# Side-chain swaps in an antibody Fv against a Brevundimonas MarR regulator

The target was a MarR-family DNA-binding transcriptional regulator from Brevundimonas, possibly a single domain of it. The site combined helical surface with nearby loop and strand residues.

Target sequence: MAYDATTGAAPRRSRRRNALLEALELFRAADPNVRLSTVLAFLYLCENEGFCISELAAASGMTLATASRASRSLIAPGAPGALAPALGLAELRPLGKVRALHLSPAGRDLRDRLDATIVQATTII

Starting antibody Fv: VH: DVQLQESGPGLVKPSQSLSLTCSVTGYSITSVNLLNWIRQFPGNKLEWMGYIIYNGGTQYNPSLKNRVSITRDTSKNQFFLKLNSVTAEDTARYYCTRMREGLDYWGQGTLVTVSA VL: DIVMTQSQKFMSTSVGDRVSITCKASQNVDDLLAWYQQKPGQSPKLLIYSASDRYTGVPDRFTGSGSGTDFTLTINNMKSEDLADYFCQQMSGNVFTFGAGTKLELK

Co-folded model of the target and the binder:
């Protein structure tokens, strides 16, 4: 609240974070050393659940190797192929003869918080 | 089930363009994986030429330089190969394929001969 | 480009044998490697993906192993229907590349 007419006092200016900074802080909270490729893989997954790793690579412009490593960083700790820190934001589910990436419950929560951050922002940058 | 079938001219003259069609049945090309063109030369060597994905994005083998293009017609559930400025070295059997974790569906292949 | 080398172009074998076909990548490809079988007059068929995962319908006598640069396809209890060309393929780079193939023949 920038101004409060009920008290009659001029409010002190508060510093506000922009939407991009707040979104990046949510990722940094999940992993202080998160790679940009992991962030991008998550965001592409938010747009299109059900990608296999090769489709993620093609859509994002990553190599298959980068997409594979990013995907393995997103699945649950201890899942087959998981690569530390293994954030638990995605799951591999069967899709016929291959496996496809989907958001986990934690991944959906992060997506929803990212959406809320952007929708409620007073500035983007 | 999923089927891919190549069609197009079997004979192309040098310096002209090779154009092939892949007709896909049992699977929508807008809801799917990477759709590739692979060719097999005399002597059995396989070469990946490029792919097109569900949203129309493409990737090409740089060894083909800018001679190759892959396009699609979603209303006909088809995707296409065009290879410009062909020479006898482009004589091969051309396959269209689908890729998920590997190249799991292949067409039967169509032989294209480049000869004067 | 990542060069895939299958050092044996031909291998002579007998029904019932254990056969191992090797593939070496010029650089690390993690486990992003597939194996294909091609019989005369037919299109290649996917056998193994992700270095060791059998594709649906592939008999369990086919096993894939290895990671990084050195990969092996093993056929246990070789059958006459397994006489074919076998190709490895990497999917690690932006350019997918194949080995030159290994043909299994009867002694």
């Amino acid at each position: 609240m920038a101004y409060d007419a009920t008290t009659g006092a001029a409010p002190r200016r508060s510093r506000r974070r922009n939407a991009l900074l707040e979104a990046l802080e949510l990722f940094r909270a999940a992993d202080p050393n998160v790679r940009l490729s992991t962030v991008l893989a998550f965001l592409y997954l938010c747009e299109n659940e059900g990608f296999c790793i090769s489709e993620l690579a093609a859509a994002s412009g990553m190599t298959l190797a980068t997409a594979s490593r990013a995907s393995r960083s997103l699945i649950a700790p201890g899942a087959p192929g998981a690569l530390a820190p293994a954030l638990g934001l995605a799951e591999l589910r069967p899709l016929g003869k291959v496996r496809a990436l989907h958001l986990s419950p934690a991944g959906r929560d992060l997506r929803d918080r990212l959406d809320a951050t952007i929708v409620q922002a007073t500035t983007i940058i | 089930d999923v089927q891919l079938q190549e069609s197009g001219p079997g004979l192309v003259k040098p310096s002209q363009s090779l154009s092939l069609t892949c007709s896909v049945t049992g699977y929508s090309i807008t809801s799917v994986n990477l759709l590739n063109w692979i060719r097999q030369f005399p002597g059995n060597k396989l070469e990946w030429m490029g792919y097109i994905i569900y949203n129309g994005g493409t990737q090409y083998n740089p060894s083909l330089k800018n001679r190759v293009s892959i396009t699609r017609d979603t209303s006909k559930n088809q995707f296409f190969l065009k290879l410009n400025s062909v020479t006898a070295e482009d004589t091969a059997r051309y396959y269209c394929t689908r890729m998920r974790e590997g190249l799991d569906y292949w067409g039967q292949g169509t032989l294209v001969t480049v000869s004067a | 480009d990542i060069v895939m080398t299958q050092s044996q172009k031909f291998m002579s074998t007998s029904v019932g044998d254990r056969v191992s076909i090797t593939c070496k990548a010029s650089q690390n490809v993690d486990d992003l490697l597939a194996w294909y079988q091609q019989k005369p007059g037919q299109s290649p068929k996917l056998l193994i993906y992700s270095a060791s995962d059998r594709y649906t319908g592939v008999p369990d006598r086919f096993t894939g192993s290895g990671s990084g640069t050195d990969f092996t396809l093993t056929i246990n209890n070789m059958k006459s229907e397994d006489l074919a060309d076998y190709f490895c393929q990497q999917m690690s780079g932006n350019v997918f590349t194949f080995g030159a193939g290994t043909k299994l023949e009867l002694k």

Numbering runs sequentially along each chain. At the start, the heavy chain lay mainly against target C52, S54, E55 and A58, and the light chain against L64, A65, S68 and R69. Both reached the stretch around K97 and V98. All structures and binding outcomes here were predicted by computer, and none was measured.

## 1. Light-chain F96P

Light-chain F96P was predicted to be damaging relative to the starting design. The phenylalanine, in CDR-L3, had rested against target L64, and with proline the complex could not be modelled reliably. Proline both removes the aromatic ring and constrains the backbone, and either may have mattered.

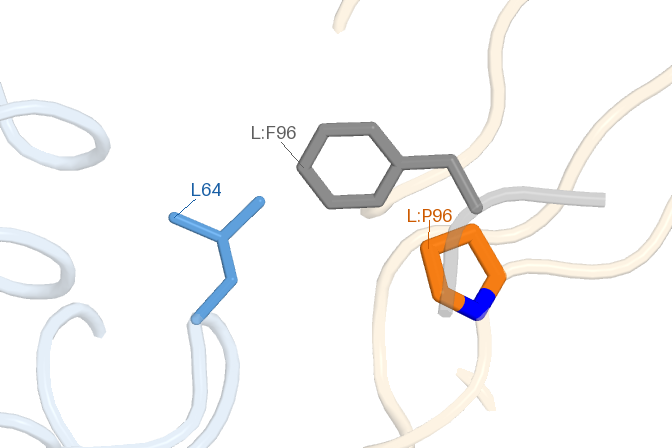
Light-chain F96P near target L64, with the old side chain in gray, the new one in orange and target residues in blue. Here and below, any dashes link polar atoms that lie close in one sampled model; the discussion ignores those that don't recur across predictions.

## 2. Heavy-chain M99L

Heavy-chain M99L, in CDR-H3, was predicted to be advantageous and became the best design so far. Like methionine, leucine only grazed target S54 and L64, while neighbouring heavy-chain R100 lost its packing on target C52. These contacts do not explain the gain.

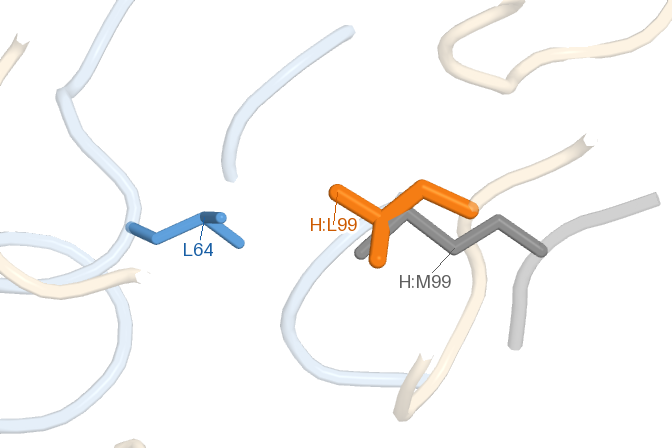
Heavy-chain M99L beside target L64.

## 3. Light-chain T56S

Light-chain T56S was predicted to be tolerated, with no clear change, and was not kept. Serine lay against target K97 as threonine had, suggesting that the extra methyl group contributed little at this CDR-L2 position.

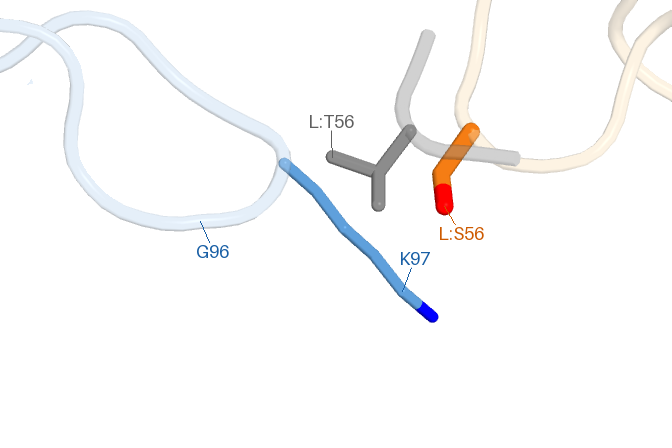
Light-chain T56S with target G96 and K97.

## 4. Heavy-chain L34F

The prediction for heavy-chain L34F was advantageous, and the swap joined M99L in the best design so far. In CDR-H1, leucine had covered target S54 and A58, and phenylalanine extended this to A57. Such small residues leave a helix face exposed, which a broad ring probably covered more fully.

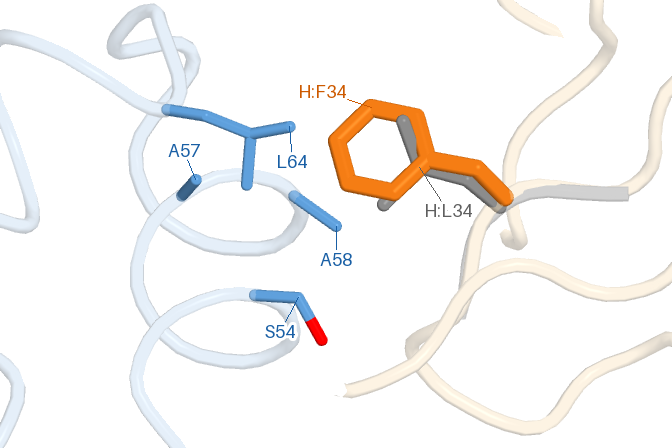
Heavy-chain L34F among target S54, A57, A58 and L64.

## 5. Light-chain L32K

Light-chain L32K was predicted to be severely damaging. The CDR-L1 leucine had sat against target L64 and A65, whereas the lysine variant yielded no dependable binding arrangement. A charged amine is costly to bury against nonpolar side chains, which may explain the loss.

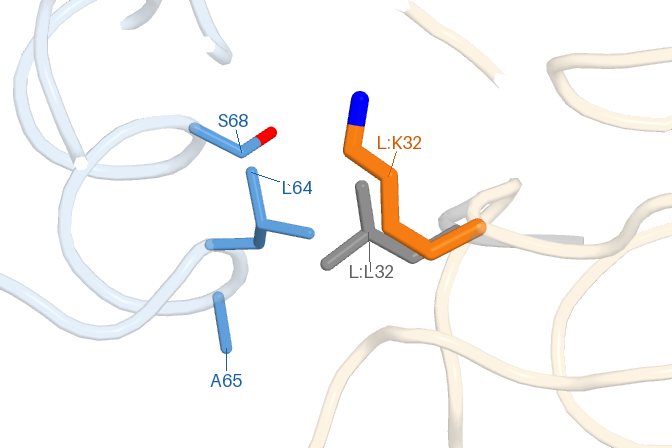
Light-chain L32K facing target L64, A65 and S68.

## 6. Light-chain F96V

Light-chain F96V came out as damaging in the prediction. Valine made no lasting contact where phenylalanine had met target L64. Elsewhere, heavy-chain Y54 gained a hydrogen bond to the target A59 backbone and heavy-chain E101 gained contact with target C52, while heavy-chain F34 left target S54. Together with the proline result, this suggested that position 96 needed reach as well as hydrophobicity.

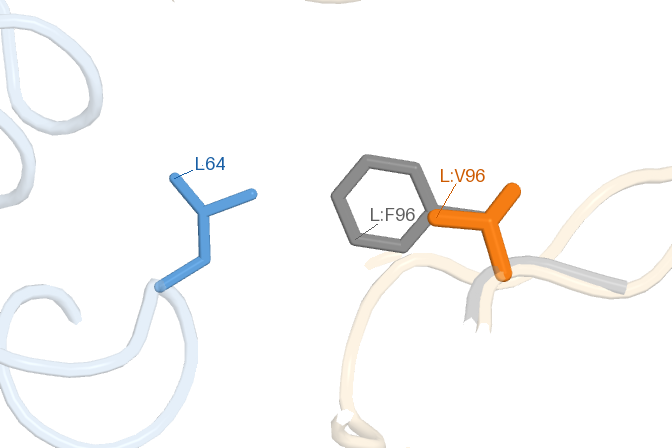
Light-chain F96V opposite target L64.

## 7. Heavy-chain R100H

Heavy-chain R100H was predicted to be advantageous and was carried forward. The CDR-H3 arginine had formed a salt bridge with target E55, hydrogen-bonded through its backbone to S54 and touched V98. Histidine packed against C52, E55 and V98, and hydrogen-bonded to E55.

Around it, heavy-chain F34 and L99 settled onto target L64, and heavy-chain E101 onto target C52. Heavy-chain F34 lost target S54, and light-chain L32 lost target L64. The compact ring may have allowed a closer overall fit that outweighed the salt bridge.

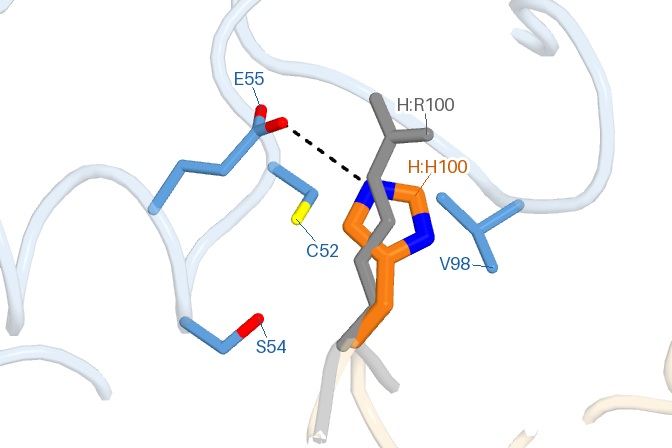
Heavy-chain R100H with target C52, S54, E55 and V98.

## 8. Light-chain L32W

For light-chain L32W, the predicted effect was strongly damaging. Leucine had by then been lying against target A65 and S68, and no trustworthy complex emerged with tryptophan. The indole was probably too bulky for a spot so close to the helix, so hydrophobicity alone did not seem sufficient.

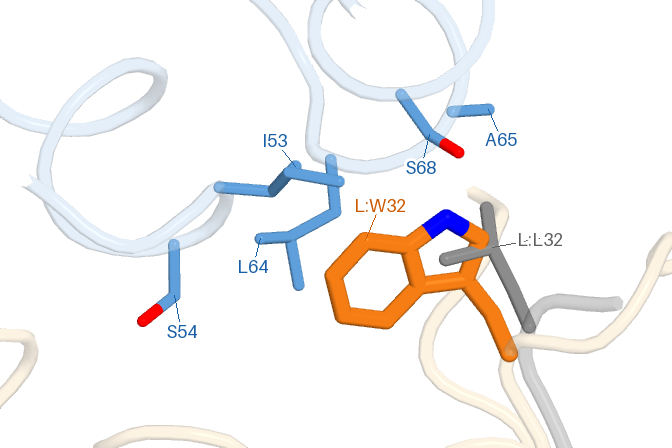
Light-chain L32W near target I53, S54, L64, A65 and S68.

## 9. Heavy-chain Y105T

Heavy-chain Y105T was predicted to be tolerated, leaving the best design so far unchanged. This CDR-H3 tyrosine had hydrogen-bonded to target K97 in the starting design but now only brushed it. Threonine made no persistent contact, and there was apparently little left to lose.

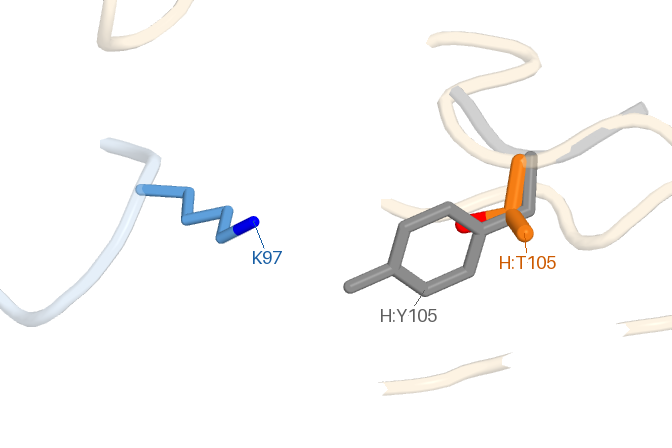
Heavy-chain Y105T near target K97.

## 10. Heavy-chain N33D

Heavy-chain N33D, in CDR-H1, was tolerated in the prediction, though it brought no gain and was dropped. Asparagine had made only glancing contact with target E55 and A58. Aspartate put a negative charge near E55 at no evident cost, perhaps because water screened the repulsion at this peripheral position.

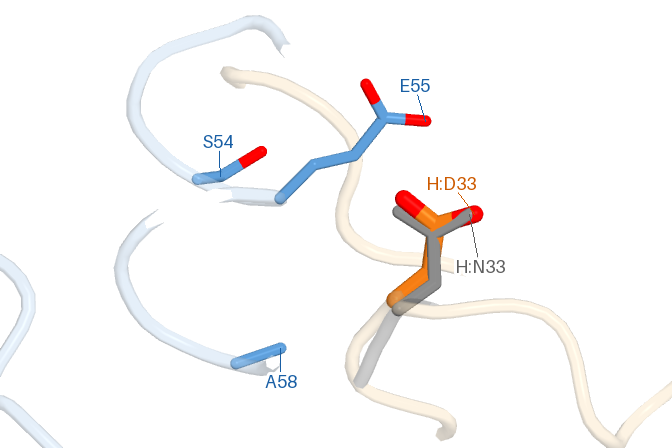
Heavy-chain N33D with target S54, E55 and A58.

## 11. Heavy-chain Y54N

With heavy-chain Y54N, predicted binding stayed about level, so the swap was tolerated but not adopted. The CDR-H2 tyrosine had leaned on target A58 and A59, which asparagine scarcely reached. That packing seemed to add little.

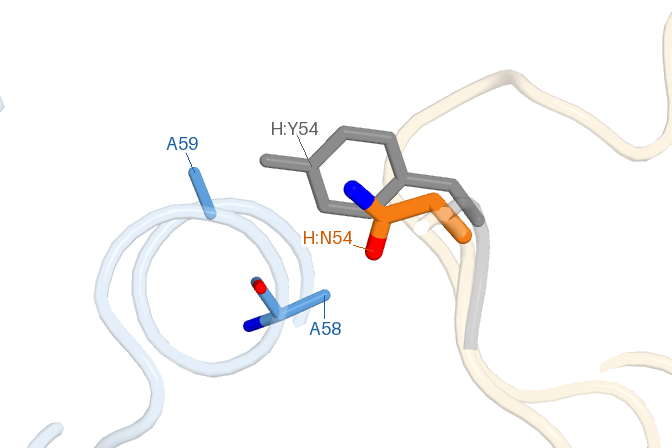
Heavy-chain Y54N beside target A58 and A59.

## 12. Heavy-chain S31R with light-chain D53W/T56S

Heavy-chain S31R and light-chain D53W/T56S were together predicted to be advantageous, and all three entered the best design so far. Neither serine nor arginine at heavy-chain 31 held a contact with the target. At light-chain 53, in CDR-L2, a salt bridge to target R99 gave way to tryptophan packing against P80 and R99. Light-chain S56 kept threonine's packing on target K97 and hydrogen-bonded to it backbone to backbone.

An indole suits a proline ring and the flat end of an arginine, making D53W a plausible contributor. It was never tested alone, however, so the gain belonged to the set.

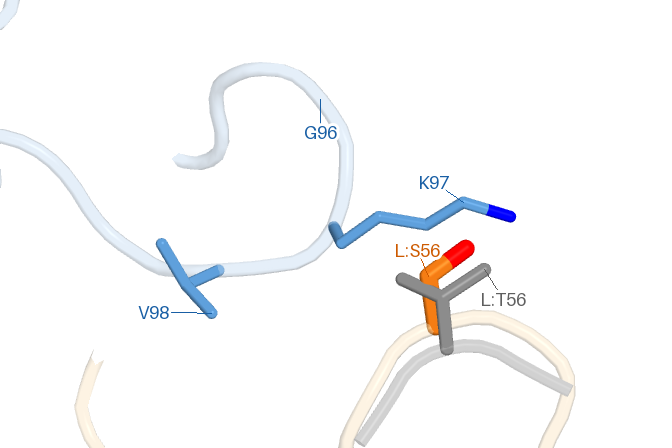
Light-chain T56S with target G96, K97 and V98.

## 13. Heavy-chain Y54M

Heavy-chain Y54M was predicted to be tolerated without improving matters, and tyrosine stayed. Methionine did not maintain the contact with target A58 and A59, while heavy-chain F34 regained target S54. As with asparagine, the ring appeared dispensable.

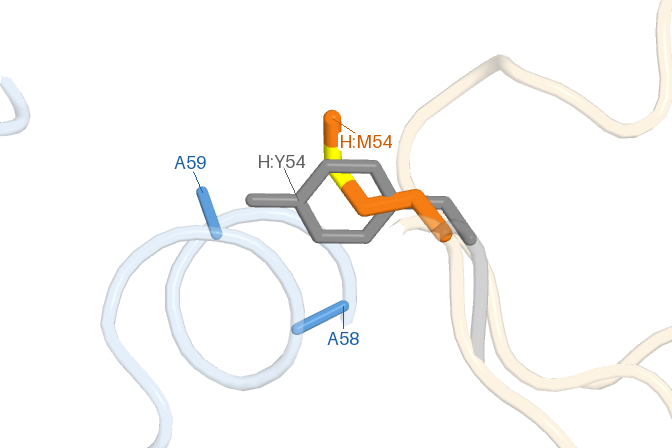
Heavy-chain Y54M near target A58 and A59.

## 14. Heavy-chain L99F/E101A with light-chain Y55W

Combining heavy-chain L99F/E101A with light-chain Y55W was predicted to be very damaging, and no credible complex was obtained. Heavy-chain L99 had touched target L64, and light-chain Y55 had lain along target K97 and V98. Heavy-chain E101 had packed against target C52, I53 and V98, with hydrogen bonds to the I53 and S54 backbone and further bonding to S54.

Alanine cannot replace a carboxylate's hydrogen bonds, and either larger aromatic could have crowded its neighbours. The variant did not separate these causes.

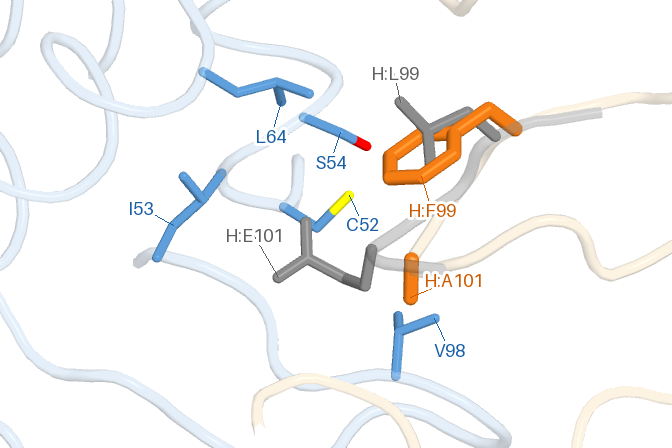
Heavy-chain L99F/E101A among target C52, I53, S54, L64 and V98.

## 15. Heavy-chain H100R/E101N with light-chain L32D

Heavy-chain H100R/E101N plus light-chain L32D was predicted to be heavily damaging, and the binder could not be placed with any certainty. Heavy-chain H100 had packed on target C52, E55 and V98, with heavy-chain E101 bonded to target I53 and S54. Light-chain L32 had covered target A65 and S68.

Arginine undid an earlier gain, asparagine shortened and neutralized the glutamate, and aspartate put charge where lysine had fared badly. Any of these may have contributed.

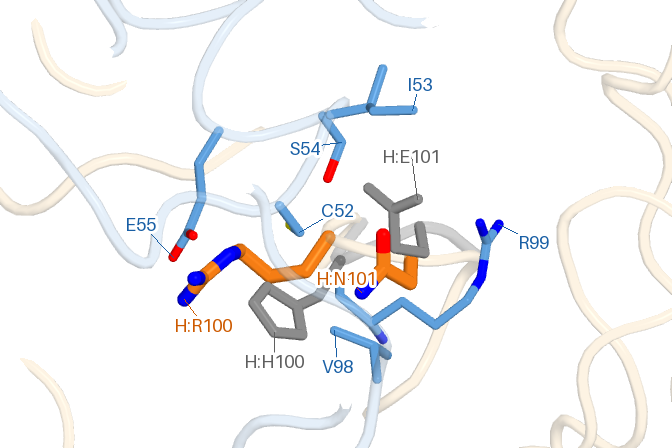
Heavy-chain H100R/E101N, laid onto the earlier design's pose, with target C52, I53, S54, E55, V98 and R99.

## The overall best design

Variant 12 was the best, carrying heavy-chain S31R/L34F/M99L/R100H and light-chain D53W/T56S. Its interface was modelled with confidence, and its predicted binding was far better than the starting design's.

Final sequence: VH: DVQLQESGPGLVKPSQSLSLTCSVTGYSITRVNFLNWIRQFPGNKLEWMGYIIYNGGTQYNPSLKNRVSITRDTSKNQFFLKLNSVTAEDTARYYCTRLHEGLDYWGQGTLVTVSA VL: DIVMTQSQKFMSTSVGDRVSITCKASQNVDDLLAWYQQKPGQSPKLLIYSASWRYSGVPDRFTGSGSGTDFTLTINNMKSEDLADYFCQQMSGNVFTFGAGTKLELK

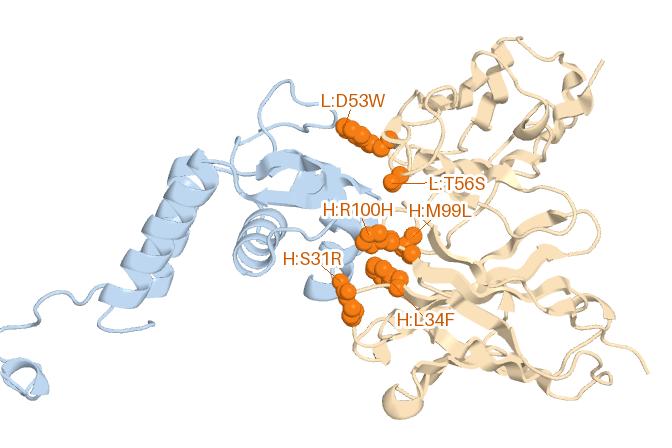
The whole final complex, with the target in pale blue, the binder in pale orange and side chains that differ from the start as orange spheres.

## What the predictions favored

The predictions favored well-fitted nonpolar side chains over the target's helical surface. These were phenylalanine at heavy-chain 34 against A57, A58 and L64, leucine at heavy-chain 99 and phenylalanine at light-chain 96 against L64, and leucine at light-chain 32 against A65 and S68.

Near target C52 and E55, histidine was preferred to arginine at heavy-chain 100. Heavy-chain E101 supplied hydrogen bonds to target I53 and S54 and looked worth keeping, although it was changed only in combinations.

Light-chain Y49, W53, Y55 and S56 covered target P80 and K97 to R99 with aromatic packing and backbone hydrogen bonds. Light-chain D30 and D31 paired with target R69 and R72, but those salt bridges went untested. Heavy-chain 33, 54 and 105 accepted the swaps tried without benefit.

The predictions argued most clearly against added charge or bulk at light-chain 32, and against a small side chain at light-chain 96.